# Fitting a helical minibinder to a Synechocystis chromosome segregation ATPase

The target is a chromosome segregation ATPase from Synechocystis, possibly just one domain of it.

Target sequence: MLHFAQITIDQQGNCHQLTVLASCQNHQCWQRSNFTLPLGNPDHWTDGSLVLVQTDADQQVEQIRDGLDWLLEILEIVPNANGFSSDQALSSLVKQEKRRVEAWRQEMAAKNLDLTKRQIELETQRQQLKELELKLQEQIKT

Starting binder: SSSSSEFLKKFGENLKEFLKDIFSRFYENERKTFDRMLKKAREFGDKELEEEIKEYYESKMEFYGRLFGLVFTRLGKALAKLSS

The 84-residue binder rests two helices against the target. On helix 1, F18, I22 and F26 cover a largely nonpolar patch that includes target F4, L21, W30 and L50, while R25 hydrogen-bonds to the target backbone. On helix 2, F63, Y64, L67 and F68 meet target L50, L68, L71 and W104.

Structures and binding effects here are plausible estimates from a structure prediction model, not measurements. Each design applies its swaps to the incumbent, the best design so far.

## 1. R66→E/F68→L

This pair is predicted to diminish binding sharply, and no reliable pose emerges. Glutamate should relieve the repulsion between binder R66 and target R100, but leucine offers less surface than F68 to target L50 and L71. Lost packing may outweigh the better charge, though neither swap is tested alone.

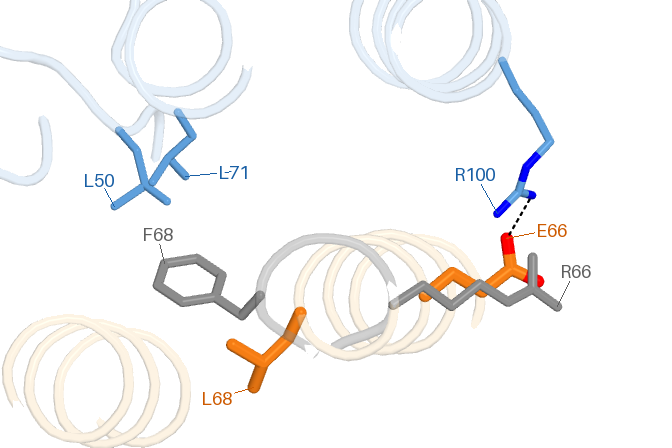
R66→E/F68→L beside target L50, L71 and R100, with old side chains gray, new ones orange and target residues blue. Only one of the repeated predictions is pictured each time, with dashes for its possible hydrogen bonds; the description keeps to bonds found in a majority of the models.

## 2. Y56→Q/F63→Y

The modelled interaction gets much weaker, and the binder's placement becomes uncertain. Binder Y56 lies against target M108 and K111, and F63 against target L68, V101 and W104. One swap removes a ring; the other adds a hydroxyl that may fit poorly among nonpolar neighbors.

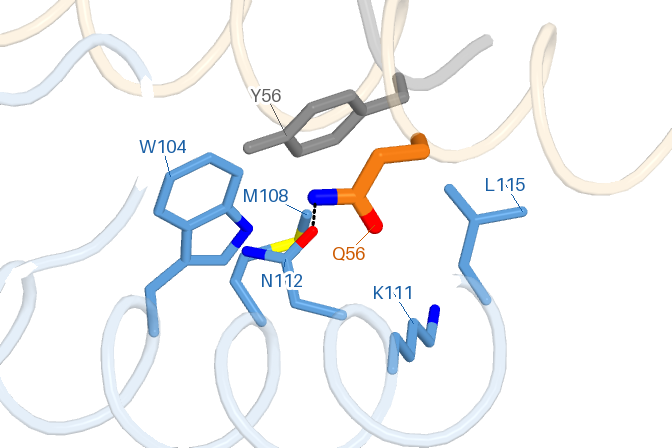
Y56→Q with target W104, M108, K111, N112 and L115.

## 3. F7→L/F26→N

Predicted binding is greatly reduced, with no dependable complex. Binder F7 has no lasting target contact, whereas F26 presses against target Q6 and L50. Putting a small amide in place of that ring is the likelier cause.

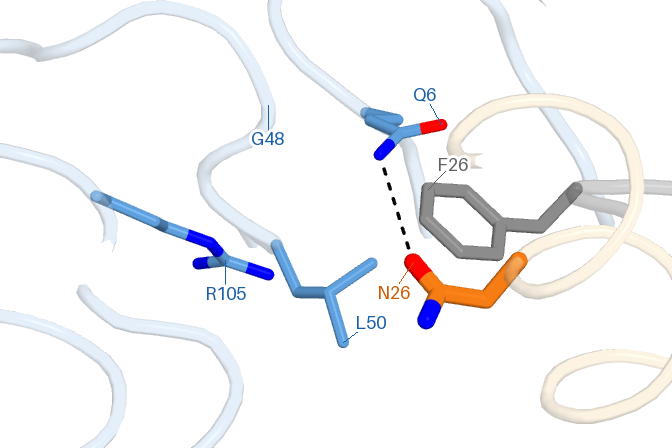
F26→N with target Q6, G48, L50 and R105.

## 4. F11→S/E30→H

These swaps are expected to reduce affinity considerably. Serine gives up binder F11's contact with target Q28, and histidine only brushes target Q6, to which E30 hydrogen-bonds. The binder shifts, pulling its L15 off target I74 and its F18 off target F4 and W70.

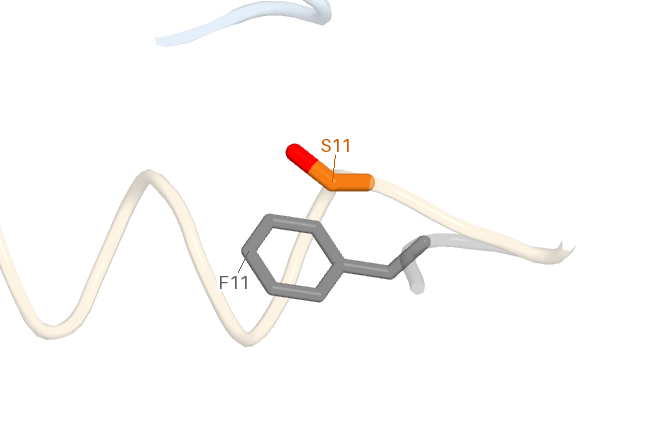
F11→S, with the old binder overlaid on the new pose and no target residue near enough to draw.

## 5. E48→R/F63→R

The combination is predicted to be very harmful, leaving no trustworthy pose. Binder E48 only grazes target R118, but arginine there could repel it. Arginine at binder position 63 would bring charge beside target L68 and V101, close to the positive R100.

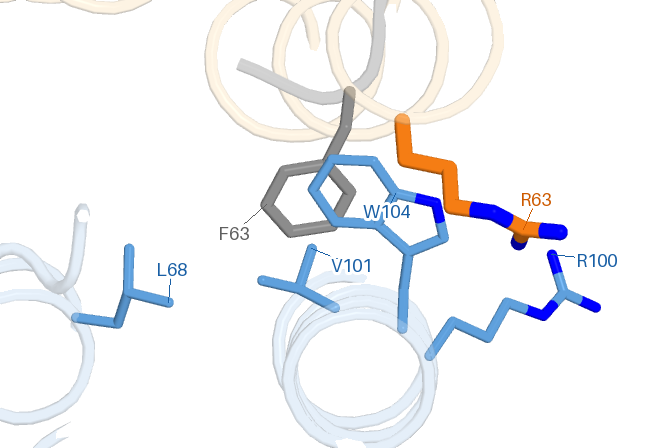
F63→R with target L68, R100, V101 and W104.

## 6. L19→I/F26→Y

Although both swaps are conservative, predicted binding falls steeply and the docking is unresolved. Binder L19 scarcely reaches target L71. The site of F26, by target L50, may lack room for a hydroxyl, or the branched isoleucine may disturb the binder's helix.

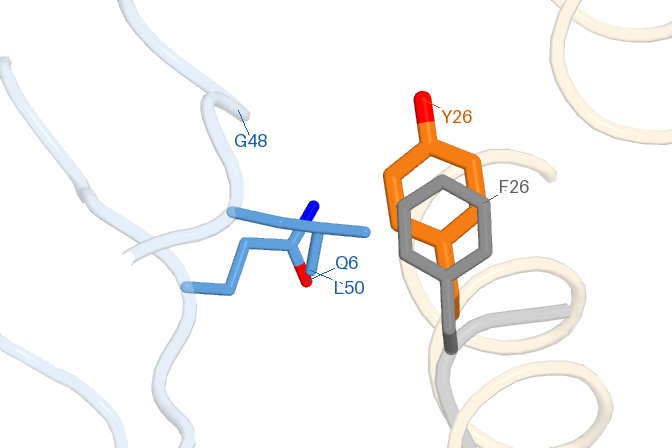
F26→Y with target Q6, G48 and L50.

## 7. G12→F/F63→N

Predicted binding is improved, and this design becomes the incumbent. The new binder F12 reaches target P79, where glycine makes no steady contact. N63 keeps the contact with target W104 but relinquishes L68 and V101, while binder S59 and Y56 gain hydrogen bonds to target W104 and N112. Added packing and a compact, neutral residue at 63 may both contribute.

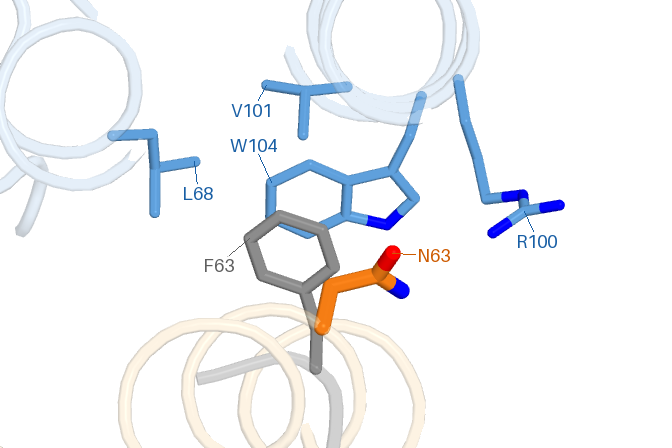
F63→N with target L68, R100, V101 and W104.

## 8. K60→H/N63→F

The modelled interaction gets weaker. Binder position 60 trades target W104 and a hydrogen bond to the D47 backbone for a bond to E97. The restored phenylalanine sits against target L68, L93, V94 and E97, but the pose moves and binder F12 leaves target P79. Local gains apparently cost contacts elsewhere.

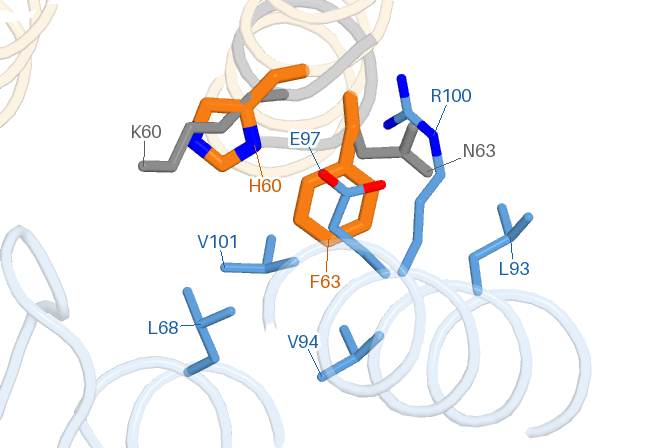
K60→H/N63→F with target L68, L93, V94, E97, R100 and V101, the old binder overlaid on the new pose.

## 9. F11→R/T33→R

The two arginines are expected to enhance affinity, and both are carried into the new incumbent. Binder F11 now only skims target H27 and Q28, whereas R11 hydrogen-bonds to the H27 backbone. Binder R33 forms a salt bridge with target D47, where threonine has no steady contact. Long polar side chains seem to suit these target loops, though the credit cannot be divided.

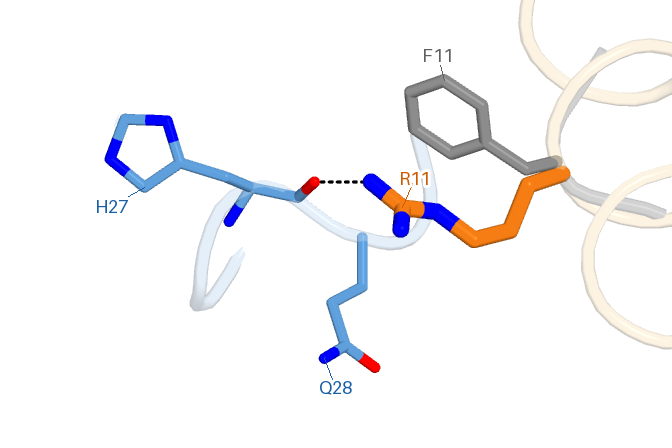
F11→R with target H27 and Q28.

## 10. K60→N/R74→A

Predicted binding is essentially unchanged, so the incumbent stays. Alanine loses binder R74's hydrogen bonds to the backbone of target L75 and V78, and most of its packing. Binder N60 gives up target D47 but bonds to W104 and touches M108, partners that binder S59 loses. New contacts, such as binder L15 with target W70, may compensate.

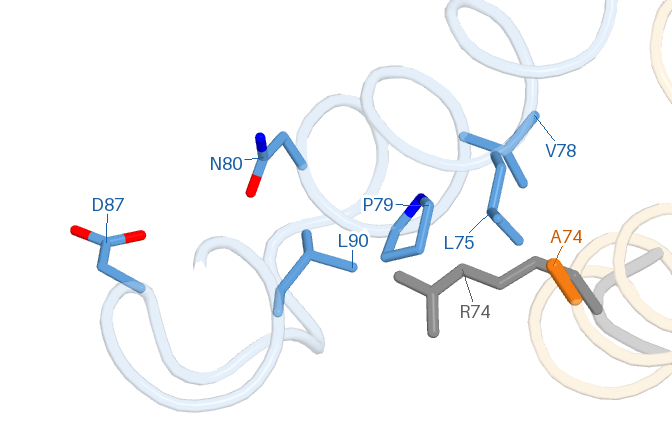
R74→A with target L75, V78, P79, N80, D87 and L90.

## 11. Y56→E/K81→A

These swaps are predicted to be harmless but bring no gain, and are not kept. Binder E56 meets target M108 and L115 as tyrosine does, and the shortened residue 81 still touches target A81. A ring at 56 therefore seems dispensable in this incumbent.

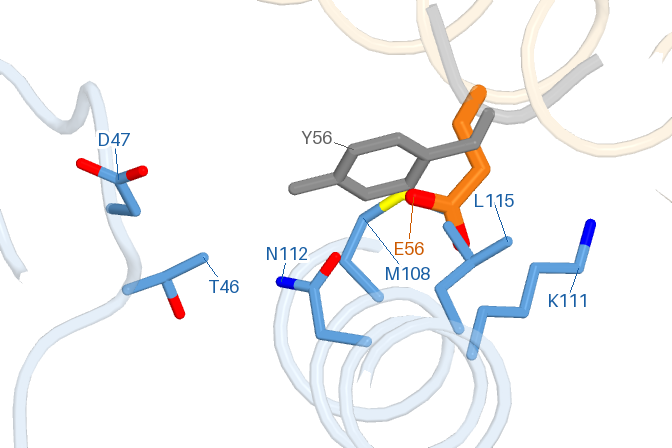
Y56→E with target T46, D47, M108, K111, N112 and L115.

## 12. R25→A/A78→Q

A large drop in affinity is predicted. Binder R25 hydrogen-bonds to the backbone of target L21 and S33 and lies against L21 and R32; alanine does none of this. Binder Q78 reaches target P79, apparently too little to make up the loss.

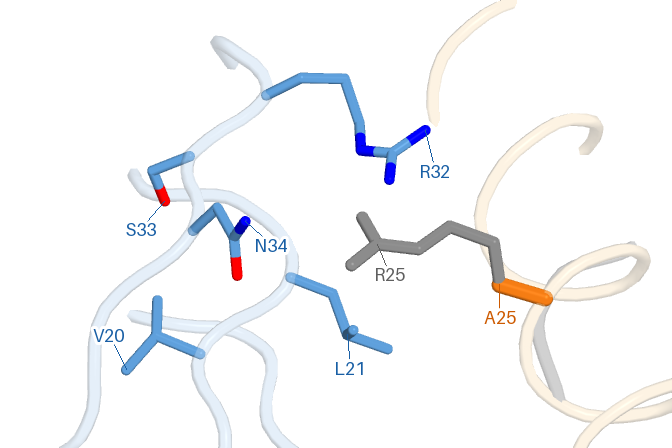
R25→A with target V20, L21, R32, S33 and N34.

## 13. R11→L/K60→Q

The modelled interaction weakens markedly. Leucine at binder position 11 cannot make the side-chain hydrogen bond to target H27. Binder Q60 stays against target W104 but bonds to the backbone of V101 instead of D47, and binder S59 loses target W104 and M108. Either swap could be responsible.

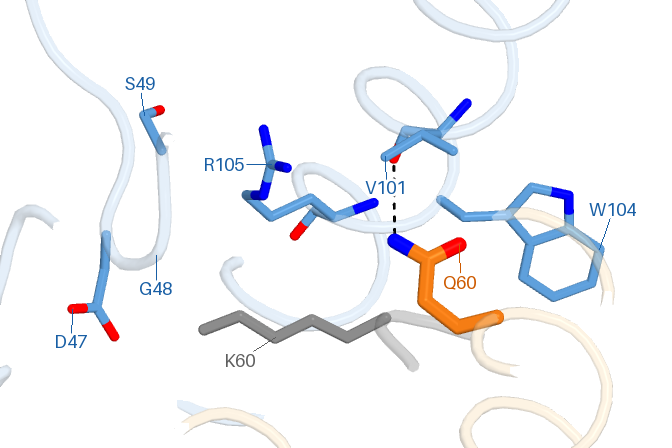
K60→Q with target D47, G48, S49, V101, W104 and R105.

## 14. R25→A/E48→K

This pairing is predicted to diminish binding. Alanine again forfeits R25's backbone bonds, and the salt bridge from binder D21 to target R32 disappears. Binder residue 48 has little contact before or after, so a second loss with A25 points toward that swap.

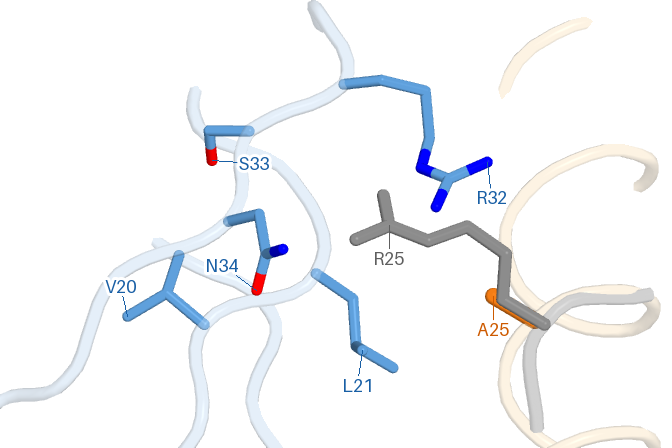
R25→A with target V20, L21, R32, S33 and N34.

## 15. F26→D/K60→R

Predicted binding is severely reduced, and the binder finds no convincing position. Aspartate puts a charge where binder F26 covers target L50, probably a costly exchange. Arginine preserves the charge of binder K60, though its bulkier tip might crowd target W104.

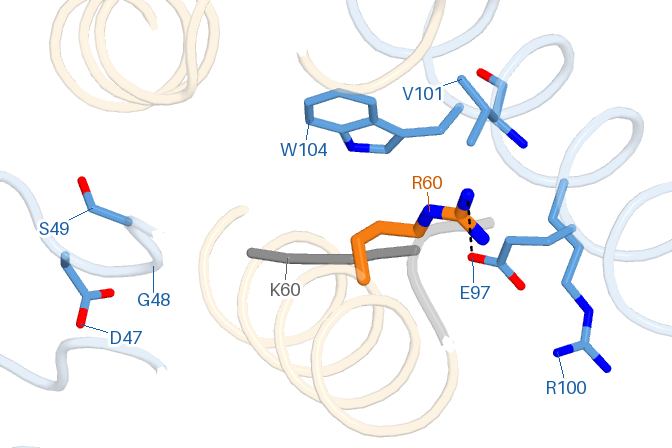
K60→R with target D47, G48, S49, E97, R100, V101 and W104.

## 16. R11→K/E52→K

The swaps are predicted to be neutral, and the incumbent stands. Binder K11 loses the hydrogen bond to target H27, suggesting that this bond is not essential. Binder position 52 sits between opposite charges: glutamate pairs with target R118 and repels D114, while lysine does the reverse. The effects plausibly cancel.

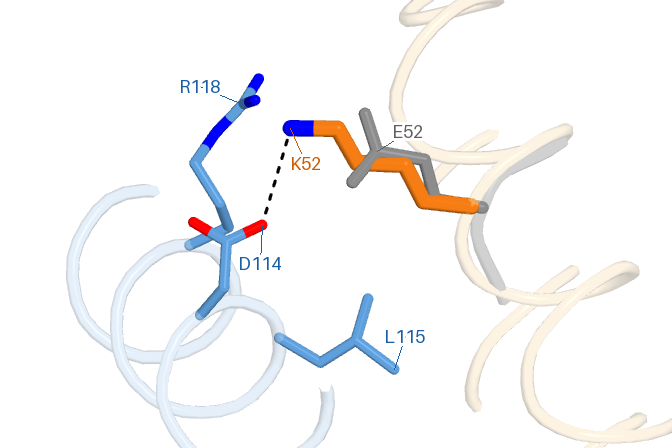
E52→K with target D114, L115 and R118.

## 17. R25→Y/E52→H

The modelled interaction is about as strong as before, and neither swap is kept. Binder Y25 lacks arginine's backbone bonds but still covers target L21, so bulk may be what alanine is missing. Binder H52 loses both the attraction to target R118 and the repulsion from D114, while binder D46 pairs with R118.

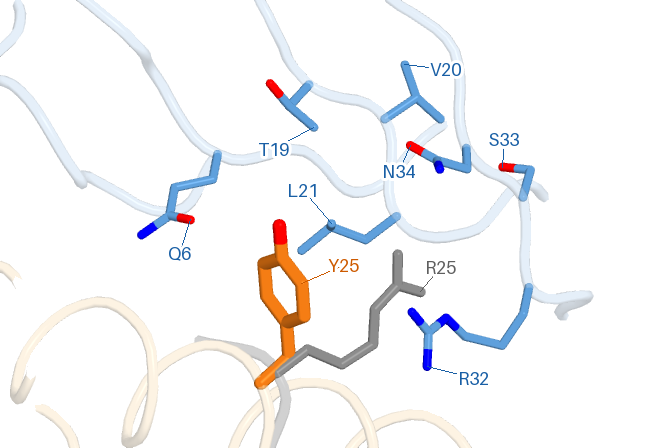
R25→Y with target Q6, T19, V20, L21, R32, S33 and N34.

## 18. A41→G/N63→D

Affinity is expected to fall substantially. Binder D63 keeps contact with target W104 and adds a hydrogen bond, but binder S59 loses its own, and both S59 and Y56 leave target M108. Charge at 63 may be unwelcome, and glycine, replacing an alanine that just reaches target L122, may destabilize the binder's first helix.

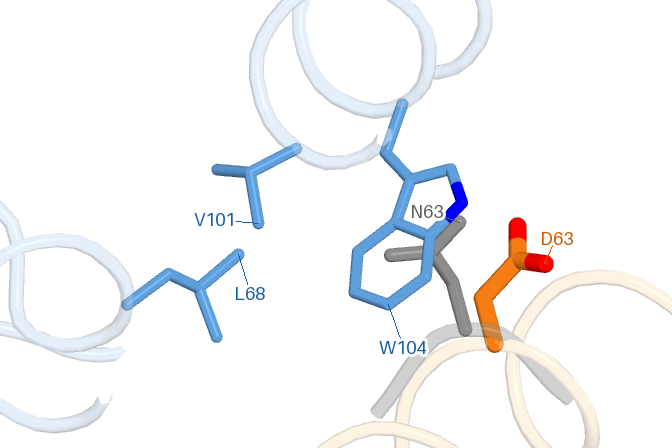
N63→D with target L68, V101 and W104.

## 19. L8→K/F18→V

Predicted binding holds roughly level, so the incumbent remains. Binder position 8 makes no steady contact either way. Of binder F18's partners, target F4, A22, W30 and W70, valine retains only W30. Binder L15 and L19 now reach W70, which may offset the missing ring.

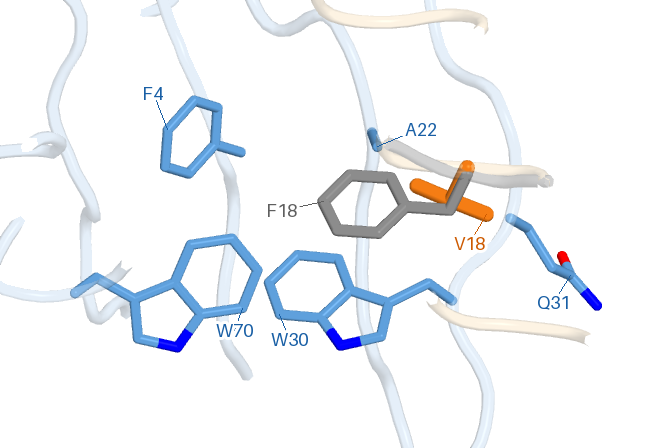
F18→V with target F4, A22, W30, Q31 and W70.

## The resulting design

Design 9 is the best overall, carrying F11→R/G12→F/T33→R/F63→N. Its modelled interface is confident, and its predicted binding is improved over the start.

Final binder: SSSSSEFLKKRFENLKEFLKDIFSRFYENERKRFDRMLKKAREFGDKELEEEIKEYYESKMENYGRLFGLVFTRLGKALAKLSS

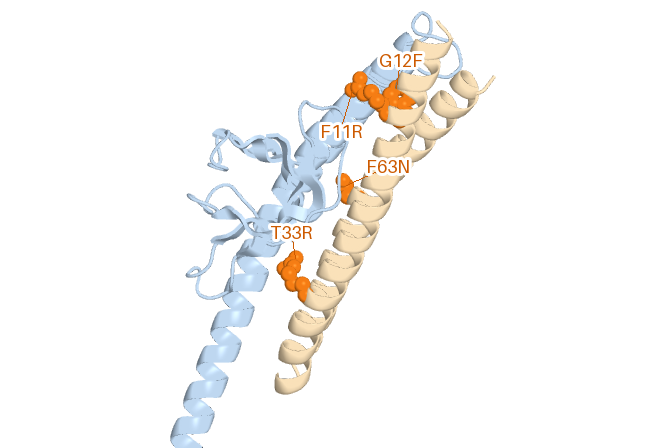
The final complex, with the target pale blue, the binder pale orange and side chains that differ from the start shown as orange spheres.

## What the target wants

The predictions favor a nonpolar center, with binder I22, F26, Y64, L67 and F68 covering target F4, L21, L50, L68 and L71. Every design that replaces F26 or F68 loses its pose, although each carries a second swap. Binder position 25 appears to need a large side chain over target L21, either arginine or tyrosine.

Around this center, the predictions favor phenylalanine at binder position 12 against target P79, a small neutral amide at 63 beside target W104, and arginines at 11 and 33 for the target's H27 backbone and D47. These gains come in pairs, so individual shares are unknown. Lysine is the safest choice at binder position 60, with asparagine tolerated, while 18, 52, 56, 74 and 81 accept some change.

The choices to avoid, on these predictions, are polar replacements for F26, alanine at 25, a charge at 63 and, more tentatively, serine or leucine at 11 and glycine at 41.